The target is a response regulator transcription factor from Cellulomonas, possibly a single domain of it: MRAGEQVLDPKVTGVVVSQWRAWAAGRSTPEPSGGGGLALAVASLTQREREVLIAVARGGSNPDVADQLGVGEATVKAHVHALLRKLGCTTRTQLVVAAYESGLITVGH
The binder is an antibody Fv, with heavy-chain residues marked H:, light-chain residues marked L:, and each chain numbered sequentially: VH: EVQLQESGPGLVQPSQSLSITCTVSGFSLTSNRVHWVRQSPGKGLEWLGVIYPIGVSDYNAAFISRLSISKDNSKSQVFFKMNSLQTNDTAIYFCVRAKLGTNAFDYWGQGTLVTVSA VL: DVLMTQTPLSLPVSLGDQASISCRSSQTLLDDFGDNYLEWYLQKPGQSPKLLIYKASNRASGVPDRFSGSGSGTDFTLKISRVEAADLGVYYCFQNYYTPLTFGGGTKLEIK

Folding the sequences together gives this model.
């Protein structure tokens, strides 16, 4: 595991899920963002965007994601920015939650 | 140097499960993704799914209810399991490496023919 | 799903001729960075497909320069400037941009 940045400790996953539930309570209203809109938004992502989302959700830093994809960190930052916009998120933590809530990743794996 | 080789059952009866093992060499599953593709006379080439280096799989939605892809990094093996086979699942099944960076399918296994018949 | 339509389905040629194969996608394959996620593969009888072109126009390692790919967005072309016997087989285009990843129906390059 790379030292330093943006890697979620496995022991804090429960805290992230709890914070997601509070955030999702404000977003679970179907209007105007659409209550099922997250699953549709994730389904519409490109293959590359889905891979970035998966890597971020598993605690990958931008350097880790760049290494996994074989691209530069600037490219990863651009993908993260696109994911935030497309999924209606403002933070990296919200992207992690979106990956789990959409069913792209399941807890414990 | 890079090789992928599928090992499967050949013949499967309808409603049974299919298990195929892809053994890879010349690259590591911890840094490379492996895809599954099948080829049949009726539907040509079909992408089935992928397993990423971190162990997460993604699937063609048409197969997600009956398909599971997993791996063992230390054994250099990727496992394909598909349930509830029918005769139209008769195909050659390939495991395929995607090239890092471009994601192009640069190395394919030789394929294993799976025939589903009563 | 992105539909990949290849034309022609069968392309009879004489050796030494130029061959041209078209592939059209139902959605753009051009990303925000200017890359087209379109690939070309050749499958010879009894063999697995082999990568020829990636990102629409880049030749894979070991592919002769008589093969060239062009196009962007939804319209793509593979050209073979001087067909050789080794080039015979079925050519597939493939989009590697949206899940599910999808292949064209194939174009059989064969001798007249």
């Amino acid at each position: 595991m790379r030292a330093g940045e943006q890697v979620l400790d496995p022991k804090v996953t429960g805290v992230v899920v709890s914070q997601w539930r509070a955030w999702a309570a404000g977003r679970s209203t179907p209007e105007p963002s659409g209550g099922g809109g997250l699953a549709l938004a994730v389904a519409s992502l490109t293959q590359r965007e889905r891979e970035v989302l998966i890597a971020v959700a598993r605690g990958g830093s931008n350097p880790d994601v760049a290494d996994q994809l074989g691209v530069g960190e600037a490219t990863v930052k651009a993908h993260v920015h696109a994911l935030l916009r497309k999924l209606g998120c403002t933070t990296r933590t919200q992207l992690v939650v979106a990956a789990y809530e959409s069913g792209l990743i399941t807890v414990g794996h | 140097e890079v090789q992928l080789q599928e090992s499967g059952p050949g013949l499967v009866q309808p409603s049974q499960s299919l298990s195929i093992t892809c053994t890879v060499s010349g690259f590591s599953l911890t840094s490379n993704r492996v895809h599954w593709v099948r080829q049949s006379p009726g539907k040509g080439l079909e992408w089935l799914g992928v397993i990423y280096p971190i162990g997460v799989s993604d699937y063609n939605a048409a197969f997600i209810s009956r398909l599971s892809i997993s791996k063992d990094n230390s054994k250099s093996q990727v496992f394909f399991k598909m349930n509830s086979l029918q005769t139209n699942d008769t195909a050659i099944y390939f495991c395929v490496r995607a090239k890092l960076g471009t994601n192009a399918f640069d190395y394919w296994g030789q394929g294993t023919l799976v025939t589903v018949s009563a | 799903d992105v539909l990949m339509t290849q034309t022609p389905l069968s392309l009879p040629v004489s050796l030494g001729d130029q061959a041209s194969i078209s592939c059209r996608s139902s959605q753009t394959l051009l990303d925000d960075f200017g890359d087209n996620y379109l690939e070309w593969y050749l499958q010879k009888p009894g063999q697995s497909p082999k990568l020829l072109i990636y990102k629409a126009s880049n030749r894979a390692s070991g592919v002769p320069d008589r093969f060239s790919g062009s196009g962007s967005g939804t319209d793509f072309t593979l050209k073979i400037s001087r067909v050789e016997a080794a080039d015979l087989g079925v050519y597939y285009c493939f989009q590697n941009y949206y899940t599910p990843l999808t292949f064209g129906g194939g174009t059989k390059l064969e001798i007249k």
Every structure and every verdict on binding here is computed by a structure prediction model; nothing was measured in a lab.

Checked L:T99→E in silico; it looks like a large binder downgrade, and the working design stays as it is. L:T99 sits in CDR-L3, where it hydrogen-bonds to target Q47. With glutamate the model settles on no reliable pose, so there are no new contacts to read. Glutamate is bulkier and carries a negative charge, which probably suits this close-packed spot poorly.

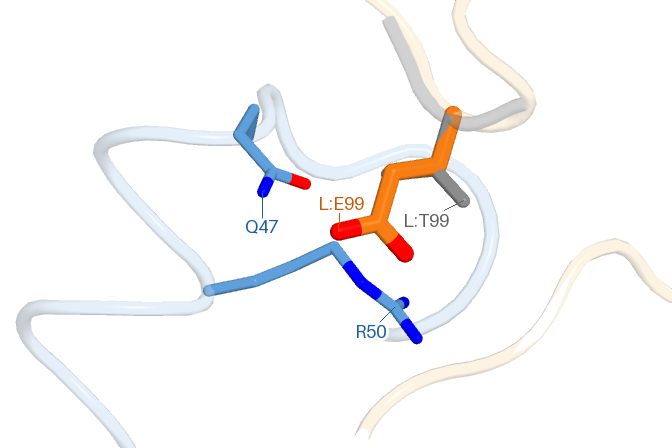
L:T99→E near target Q47 and R50, laid onto the earlier design's pose, with the old side chain gray, the new one orange and the target's residues blue. Only one of the repeated predictions is pictured each time, with dashes for its possible hydrogen bonds; a bond that most other predictions lack is treated as absent in the text.

The binder is changed by H:V56→I / L:Y97→M. What follows for predicted binding is impairment, so neither edit is kept. H:V56, in CDR-H2, packs against target I54. L:Y97, in CDR-L3, packs against target T46 and shares a backbone-to-backbone hydrogen bond with target Q47. The variant gives no dependable pose. Methionine lacks tyrosine's aromatic ring, which may matter, but the pair can't be separated: isoleucine's extra bulk could equally be at fault.

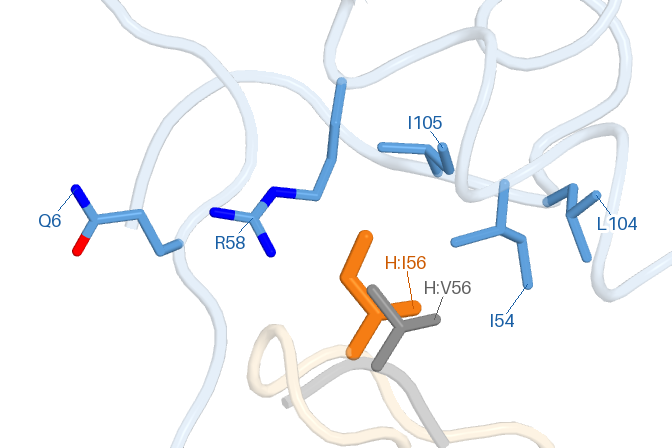
H:V56→I beside target I54, R58, L104 and I105.

Predicted binding for L:Y98→S against the target: likely far worse than that of the working design, which carries on unchanged. L:Y98, also in CDR-L3, lays its side chain against target L45 and T46. Serine is small and polar, and the model can't place the variant with any certainty. The likely reason is the loss of a large aromatic surface that covered target L45.

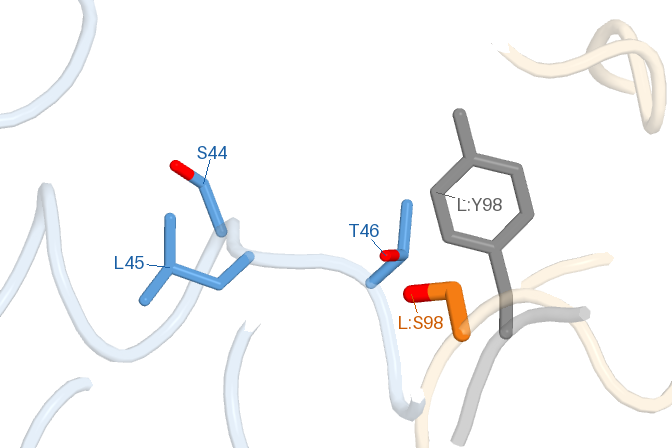
L:Y98→S beside target S44, L45 and T46.

What happens to predicted binding with H:L100→F / L:Y98→E is that it goes down, and by a lot. The working design stays. H:L100, in CDR-H3, packs against target L69 and G70, while L:Y98 covers target L45 and T46. No trustworthy pose emerges. Glutamate puts a charge where an aromatic ring met a greasy leucine, a plausible source of trouble, though phenylalanine's share of the loss is unknown.

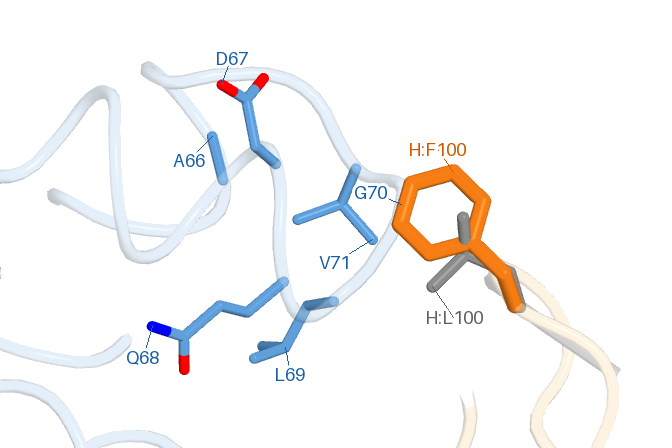
H:L100→F among target A66, D67, Q68, L69, G70 and V71, laid onto the earlier design's pose.

For the H:I54→V / H:L100→R variant, the predicted strength of binding grows, and both edits enter the working design. In CDR-H2, H:I54 packed against target I54 and R58; H:V54 keeps only R58 but adds a hydrogen bond to it from its own backbone. In CDR-H3, H:R100 gives up the leucine's packing on target L69 and G70, and its side chain hydrogen-bonds to the backbone of target D67 and Q68. H:V56 also gains contact with target I105. Arginine's polar, positive group probably suits that exposed backbone, but the two edits came together and the credit stays shared.

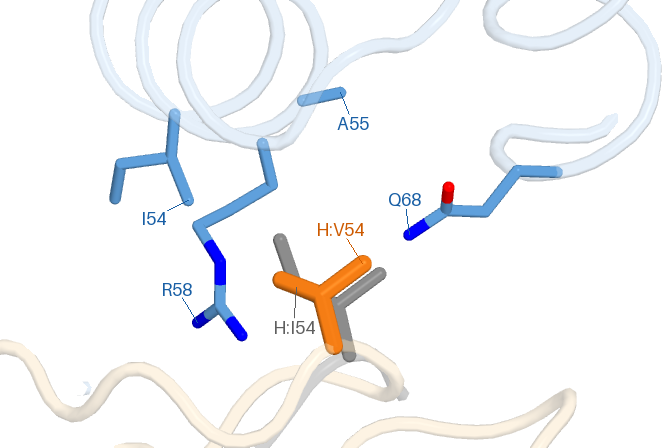
H:I54→V beside target I54, A55, R58 and Q68.

H:D58→N likely makes the binder, relative to the working design, a looser one, so aspartate stays. H:D58, in CDR-H2, forms a salt bridge with target R50. Asparagine is nearly the same size but neutral: the salt bridge goes, and its side chain hydrogen-bonds to the backbone of target L104 instead. L:F33 picks up target H79. The lost charge pairing is the likely reason.

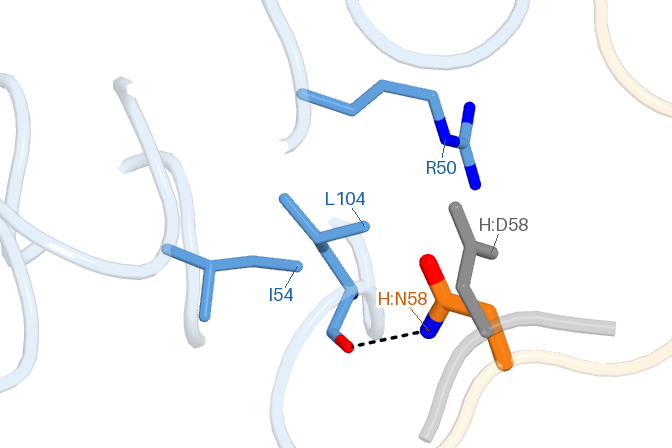
H:D58→N beside target R50, I54 and L104.

Checked H:V54→I / L:F33→L in silico; it looks like a binder downgrade, and both edits are dropped. The first restores the starting residue in CDR-H2: it packs against target I54 and R58 again, but the backbone hydrogen bond to R58 disappears. In CDR-L1, L:F33 packs against target T75 and A78, and leucine, which has no aromatic ring, keeps only T75. Either loss could be responsible.

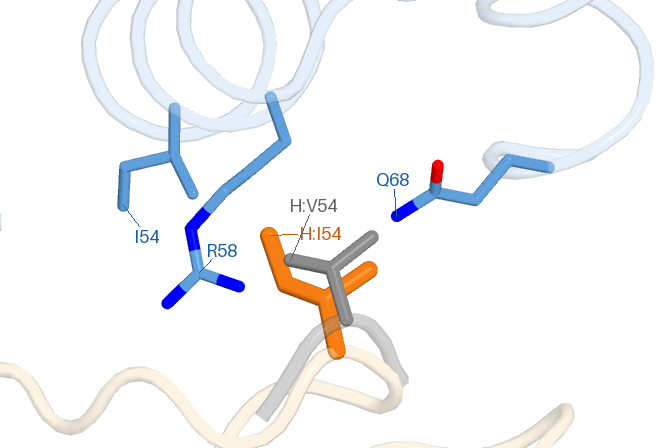
H:V54→I beside target I54, R58 and Q68.

The binder is changed by H:S31→E / L:T99→V. What follows for predicted binding is no net effect, and the working design is left alone. H:S31, in CDR-H1, only grazes target Q68, and glutamate there finds no lasting contact. L:T99 now packs on target Q47, and valine does the same while also reaching R50. Elsewhere H:R33 packs on target E51, and H:R100 gains a salt bridge with D67 and packing on G70. Why these additions bring no predicted benefit isn't clear from the contacts.

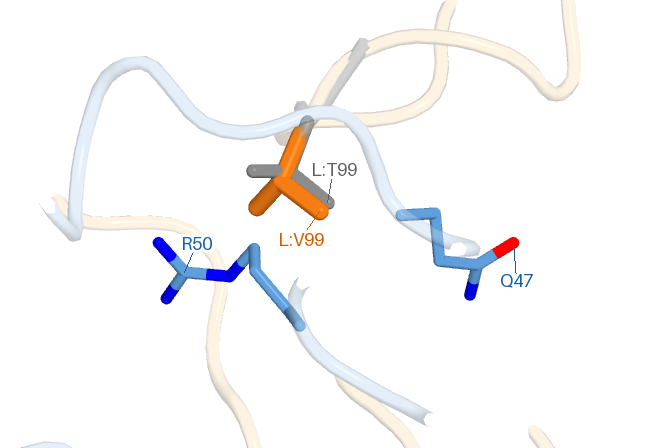
L:T99→V beside target Q47 and R50.

Predicted binding for H:V54→Y / L:L101→T against the target: likely worse than that of the working design, so valine and leucine remain. H:Y54 spreads over target A55, R58 and Q68 but loses valine's backbone hydrogen bond to R58. In CDR-L3, L:L101 packs on target Q47, which the smaller, more polar threonine merely brushes. H:V56 also loses its contact with R58. The new tyrosine packing evidently doesn't make up for these losses, though the edits can't be judged apart.

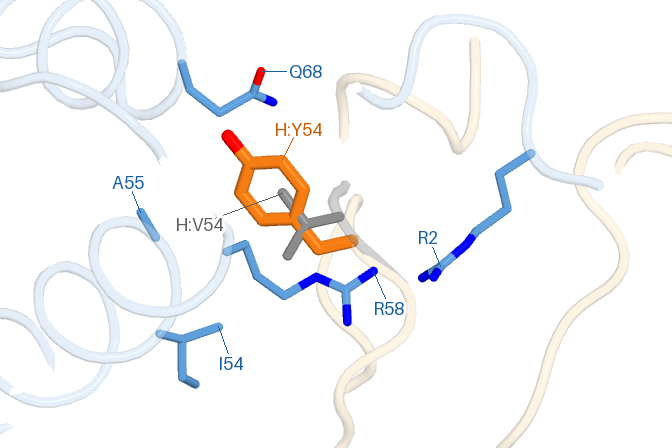
H:V54→Y among target R2, I54, A55, R58 and Q68.

What happens to predicted binding with H:D58→E is that it goes down, and aspartate stays once more. Glutamate keeps the negative charge and the salt bridge with target R50, and adds packing on target I54 and L104. L:F33 gains H79 as well. The contacts don't explain the drop. Glutamate's extra length may fit this spot less well, which would mean that charge is needed here but isn't enough.

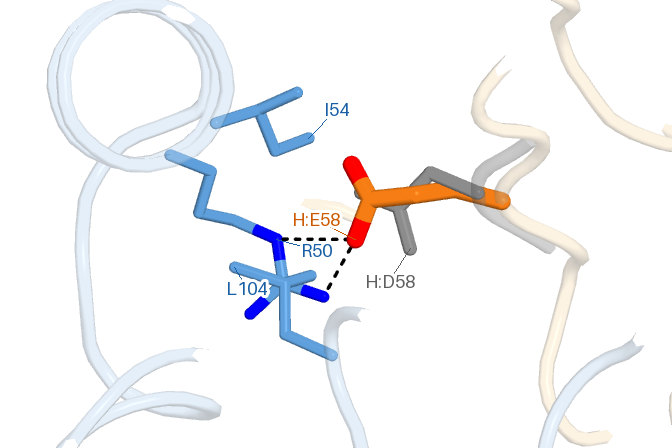
H:D58→E beside target R50, I54 and L104.

For the H:Y52→I / L:Y98→M variant, the predicted strength of binding shrinks severely, and neither edit is carried forward. H:Y52, in CDR-H2, packs on target E51 and I54, while L:Y98 covers L45 and T46. The model offers no firm pose. Both replacements are hydrophobic but not aromatic, so greasiness alone probably can't stand in for the rings. How the damage divides between them is unknown.

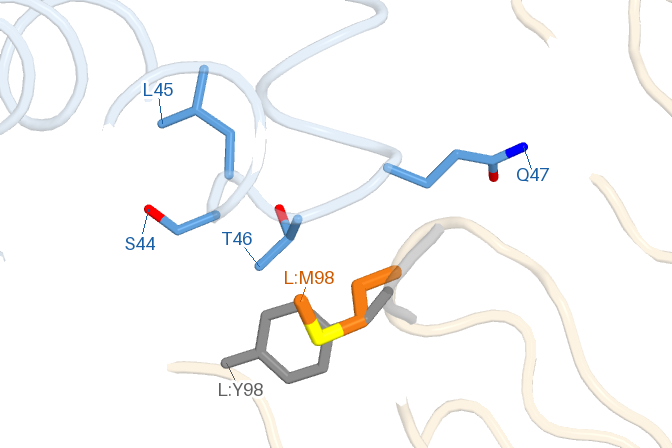
L:Y98→M among target S44, L45, T46 and Q47, laid onto the earlier design's pose.

H:Y52→K likely makes the binder, relative to the working design, a much looser one, and tyrosine stays. This edit stands alone, so the effect belongs to position 52. Lysine's positive charge might be expected to please target E51, yet the model finds no convincing pose. The probable reason is that a flexible, charged chain can't replace the broad aromatic face that rests on E51 and I54.

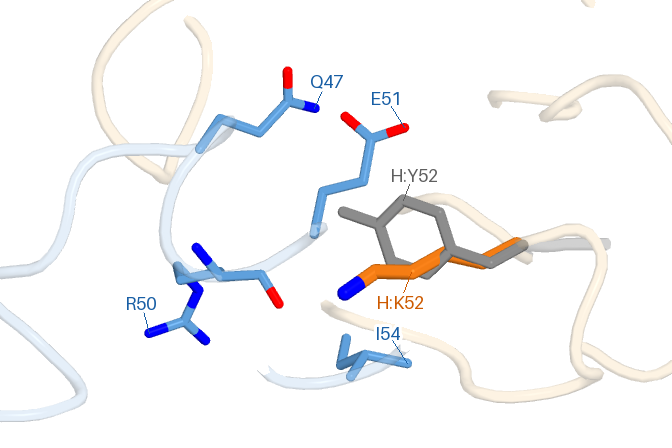
H:Y52→K among target Q47, R50, E51 and I54, laid onto the earlier design's pose.

Checked H:G101→F in silico; it looks like a binder downgrade, and glycine keeps its place. H:G101, in CDR-H3, has no side chain and works through its backbone, with hydrogen bonds to target R48 and to the backbone of L69. Phenylalanine packs on target G70, but both of those bonds vanish. H:N103 loses its hydrogen bond to E51, while H:R33 gains packing there. The large ring probably keeps the loop from coming as close.

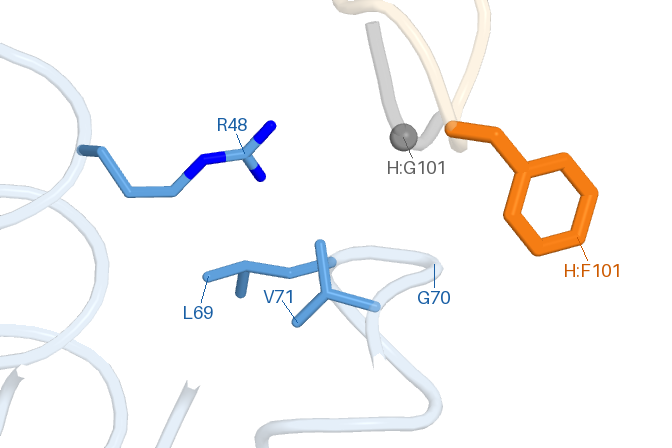
H:G101→F among target R48, L69, G70 and V71.

The binder is changed by H:P53→S / H:G55→I. What follows for predicted binding is impairment, and the working design doesn't change. Both positions are in CDR-H2. H:P53 just grazes target Q68, and serine hydrogen-bonds to it; H:G55 has no lasting contact, and isoleucine lightly touches R58 and H109. H:R33 gains packing on E51, H:Y52 a hydrogen bond to Q47, and H:R100 a salt bridge with D67. On paper that is a richer interface, so the contacts don't account for the result.

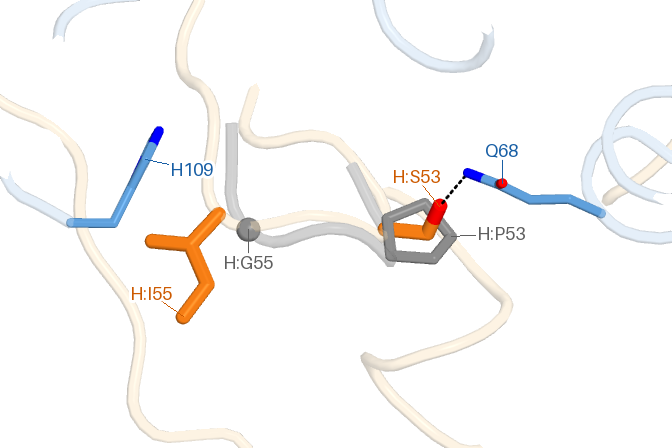
H:G55→I and H:P53→S near target Q68 and H109.

Predicted binding for H:S31→T / L:Y98→E against the target: likely worse than that of the working design, so both edits are set aside. H:T31 touches target Q68 as lightly as serine did. L:E98 trades tyrosine's packing on L45 and T46 for a faint touch on L45 and Q47. L:F33 swaps T75 for H79, H:R33 packs on E51, and H:Y52 hydrogen-bonds to Q47. Charge in place of an aromatic ring is the likelier cause, though threonine isn't cleared.

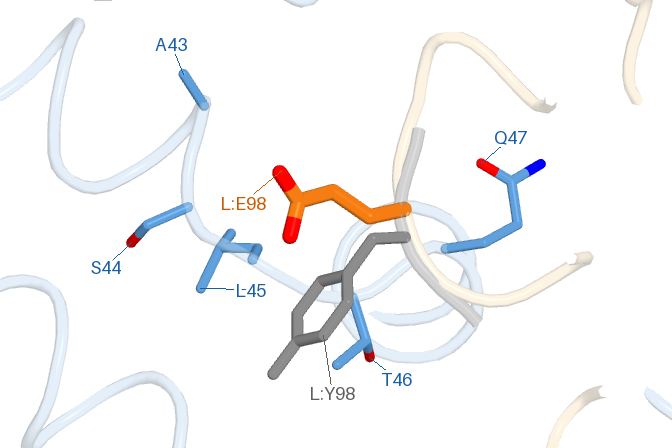
L:Y98→E among target A43, S44, L45, T46 and Q47.

What happens to predicted binding with H:Y52→G is that it goes down steeply, and tyrosine stays. Glycine removes the whole side chain that packed on target E51 and I54, and the model finds no stable pose. With no other edit present, the simplest inference is that the aromatic bulk itself is needed here.

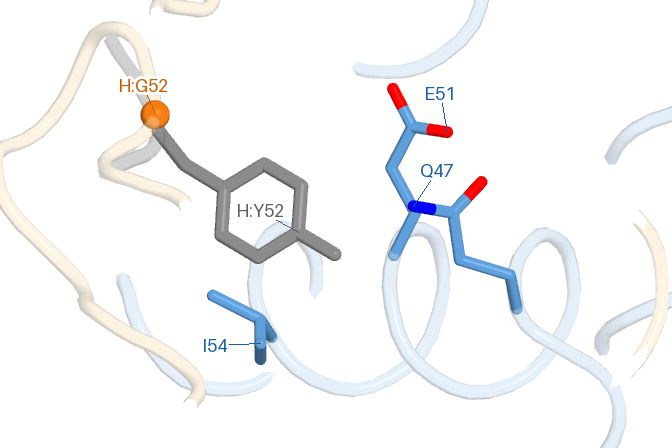
H:Y52→G beside target Q47, E51 and I54, laid onto the earlier design's pose.

For the H:V56→L / L:T99→V variant, the predicted strength of binding shrinks sharply, and the working design holds. H:L56 packs on the same target residues as valine: I54, R58 and I105. L:V99 again adds R50 to Q47, and H:R33 gains packing on E51. Nothing in these contacts explains so large a fall. Because L:T99→V also appeared in a pair with no net effect, suspicion leans towards leucine's greater bulk, without proof.

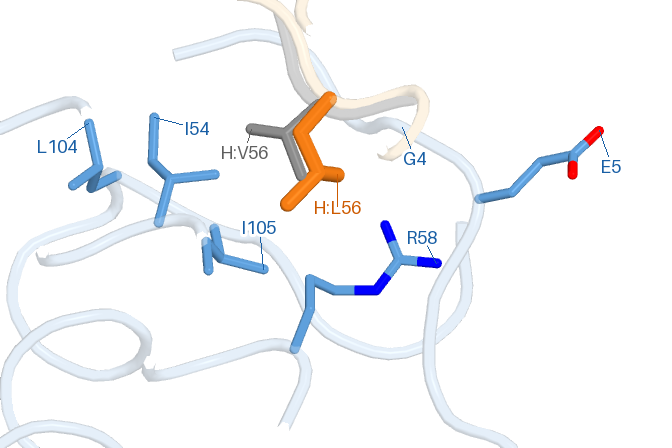
H:V56→L among target G4, E5, I54, R58, L104 and I105.

H:R33→K likely makes the binder, relative to the working design, a tighter one, and lysine is carried forward. In CDR-H1, arginine made a salt bridge with target E51. Lysine keeps it and adds a hydrogen bond to Q47. In CDR-L3, L:N96 now also hydrogen-bonds to Q47, including through its backbone. Lysine is less bulky than arginine but has the same positive charge, which may let the surfaces settle together better.

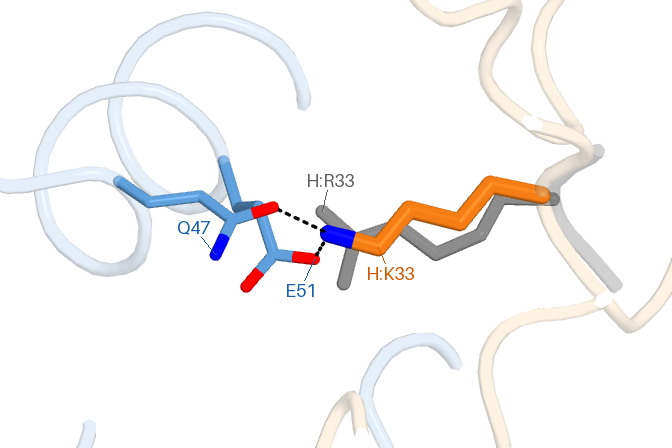
H:R33→K beside target Q47 and E51.

The best design overall is therefore the start with H:R33→K, H:I54→V and H:L100→R, and its binding is predicted to be far better than the start's: VH: EVQLQESGPGLVQPSQSLSITCTVSGFSLTSNKVHWVRQSPGKGLEWLGVIYPVGVSDYNAAFISRLSISKDNSKSQVFFKMNSLQTNDTAIYFCVRAKRGTNAFDYWGQGTLVTVSA VL: DVLMTQTPLSLPVSLGDQASISCRSSQTLLDDFGDNYLEWYLQKPGQSPKLLIYKASNRASGVPDRFSGSGSGTDFTLKISRVEAADLGVYYCFQNYYTPLTFGGGTKLEIK

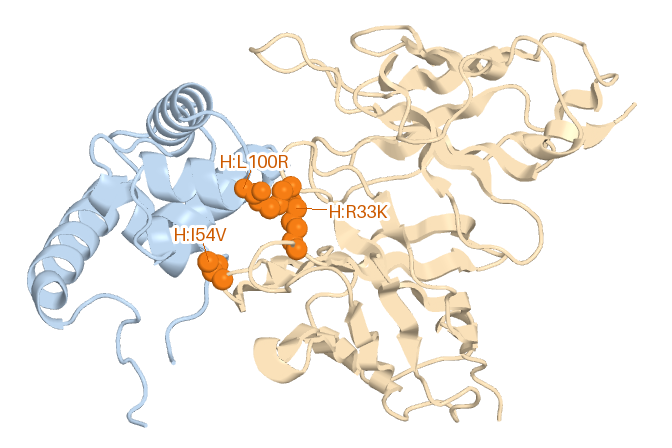
The whole final complex, with the target pale blue, the binder pale orange, and the side chains that differ from the start as orange spheres.

What the predictions favor for this target is an aromatic anchor on each chain, surrounded by well-matched charges. H:Y52 is the clearest case: lysine and glycine each fail badly alone, and isoleucine fails in a pair. L:Y98 should also stay aromatic to cover target L45 and T46; serine fails alone, and glutamate and methionine fail in pairs.

Charge should answer charge. Position H:33 wants a positive side chain for target E51, with lysine favored over arginine. H:D58 wants to remain aspartate opposite R50, since both the neutral and the longer substitute look worse. Arginine at H:100 suits the backbone of D67 and Q68, though its gain arrived together with valine at H:54.

Space matters too. H:G101 should stay glycine so that its backbone can reach R48 and L69. Valine looks safest at H:54 and H:56, and L:F33, L:Y97 and L:L101 are best left alone, although the evidence at these five comes only from paired edits. At L:T99, avoid a negative charge; valine's effect is unsettled. Finally, extra contacts alone are a poor guide, because several designs gained them and were still predicted to bind no better.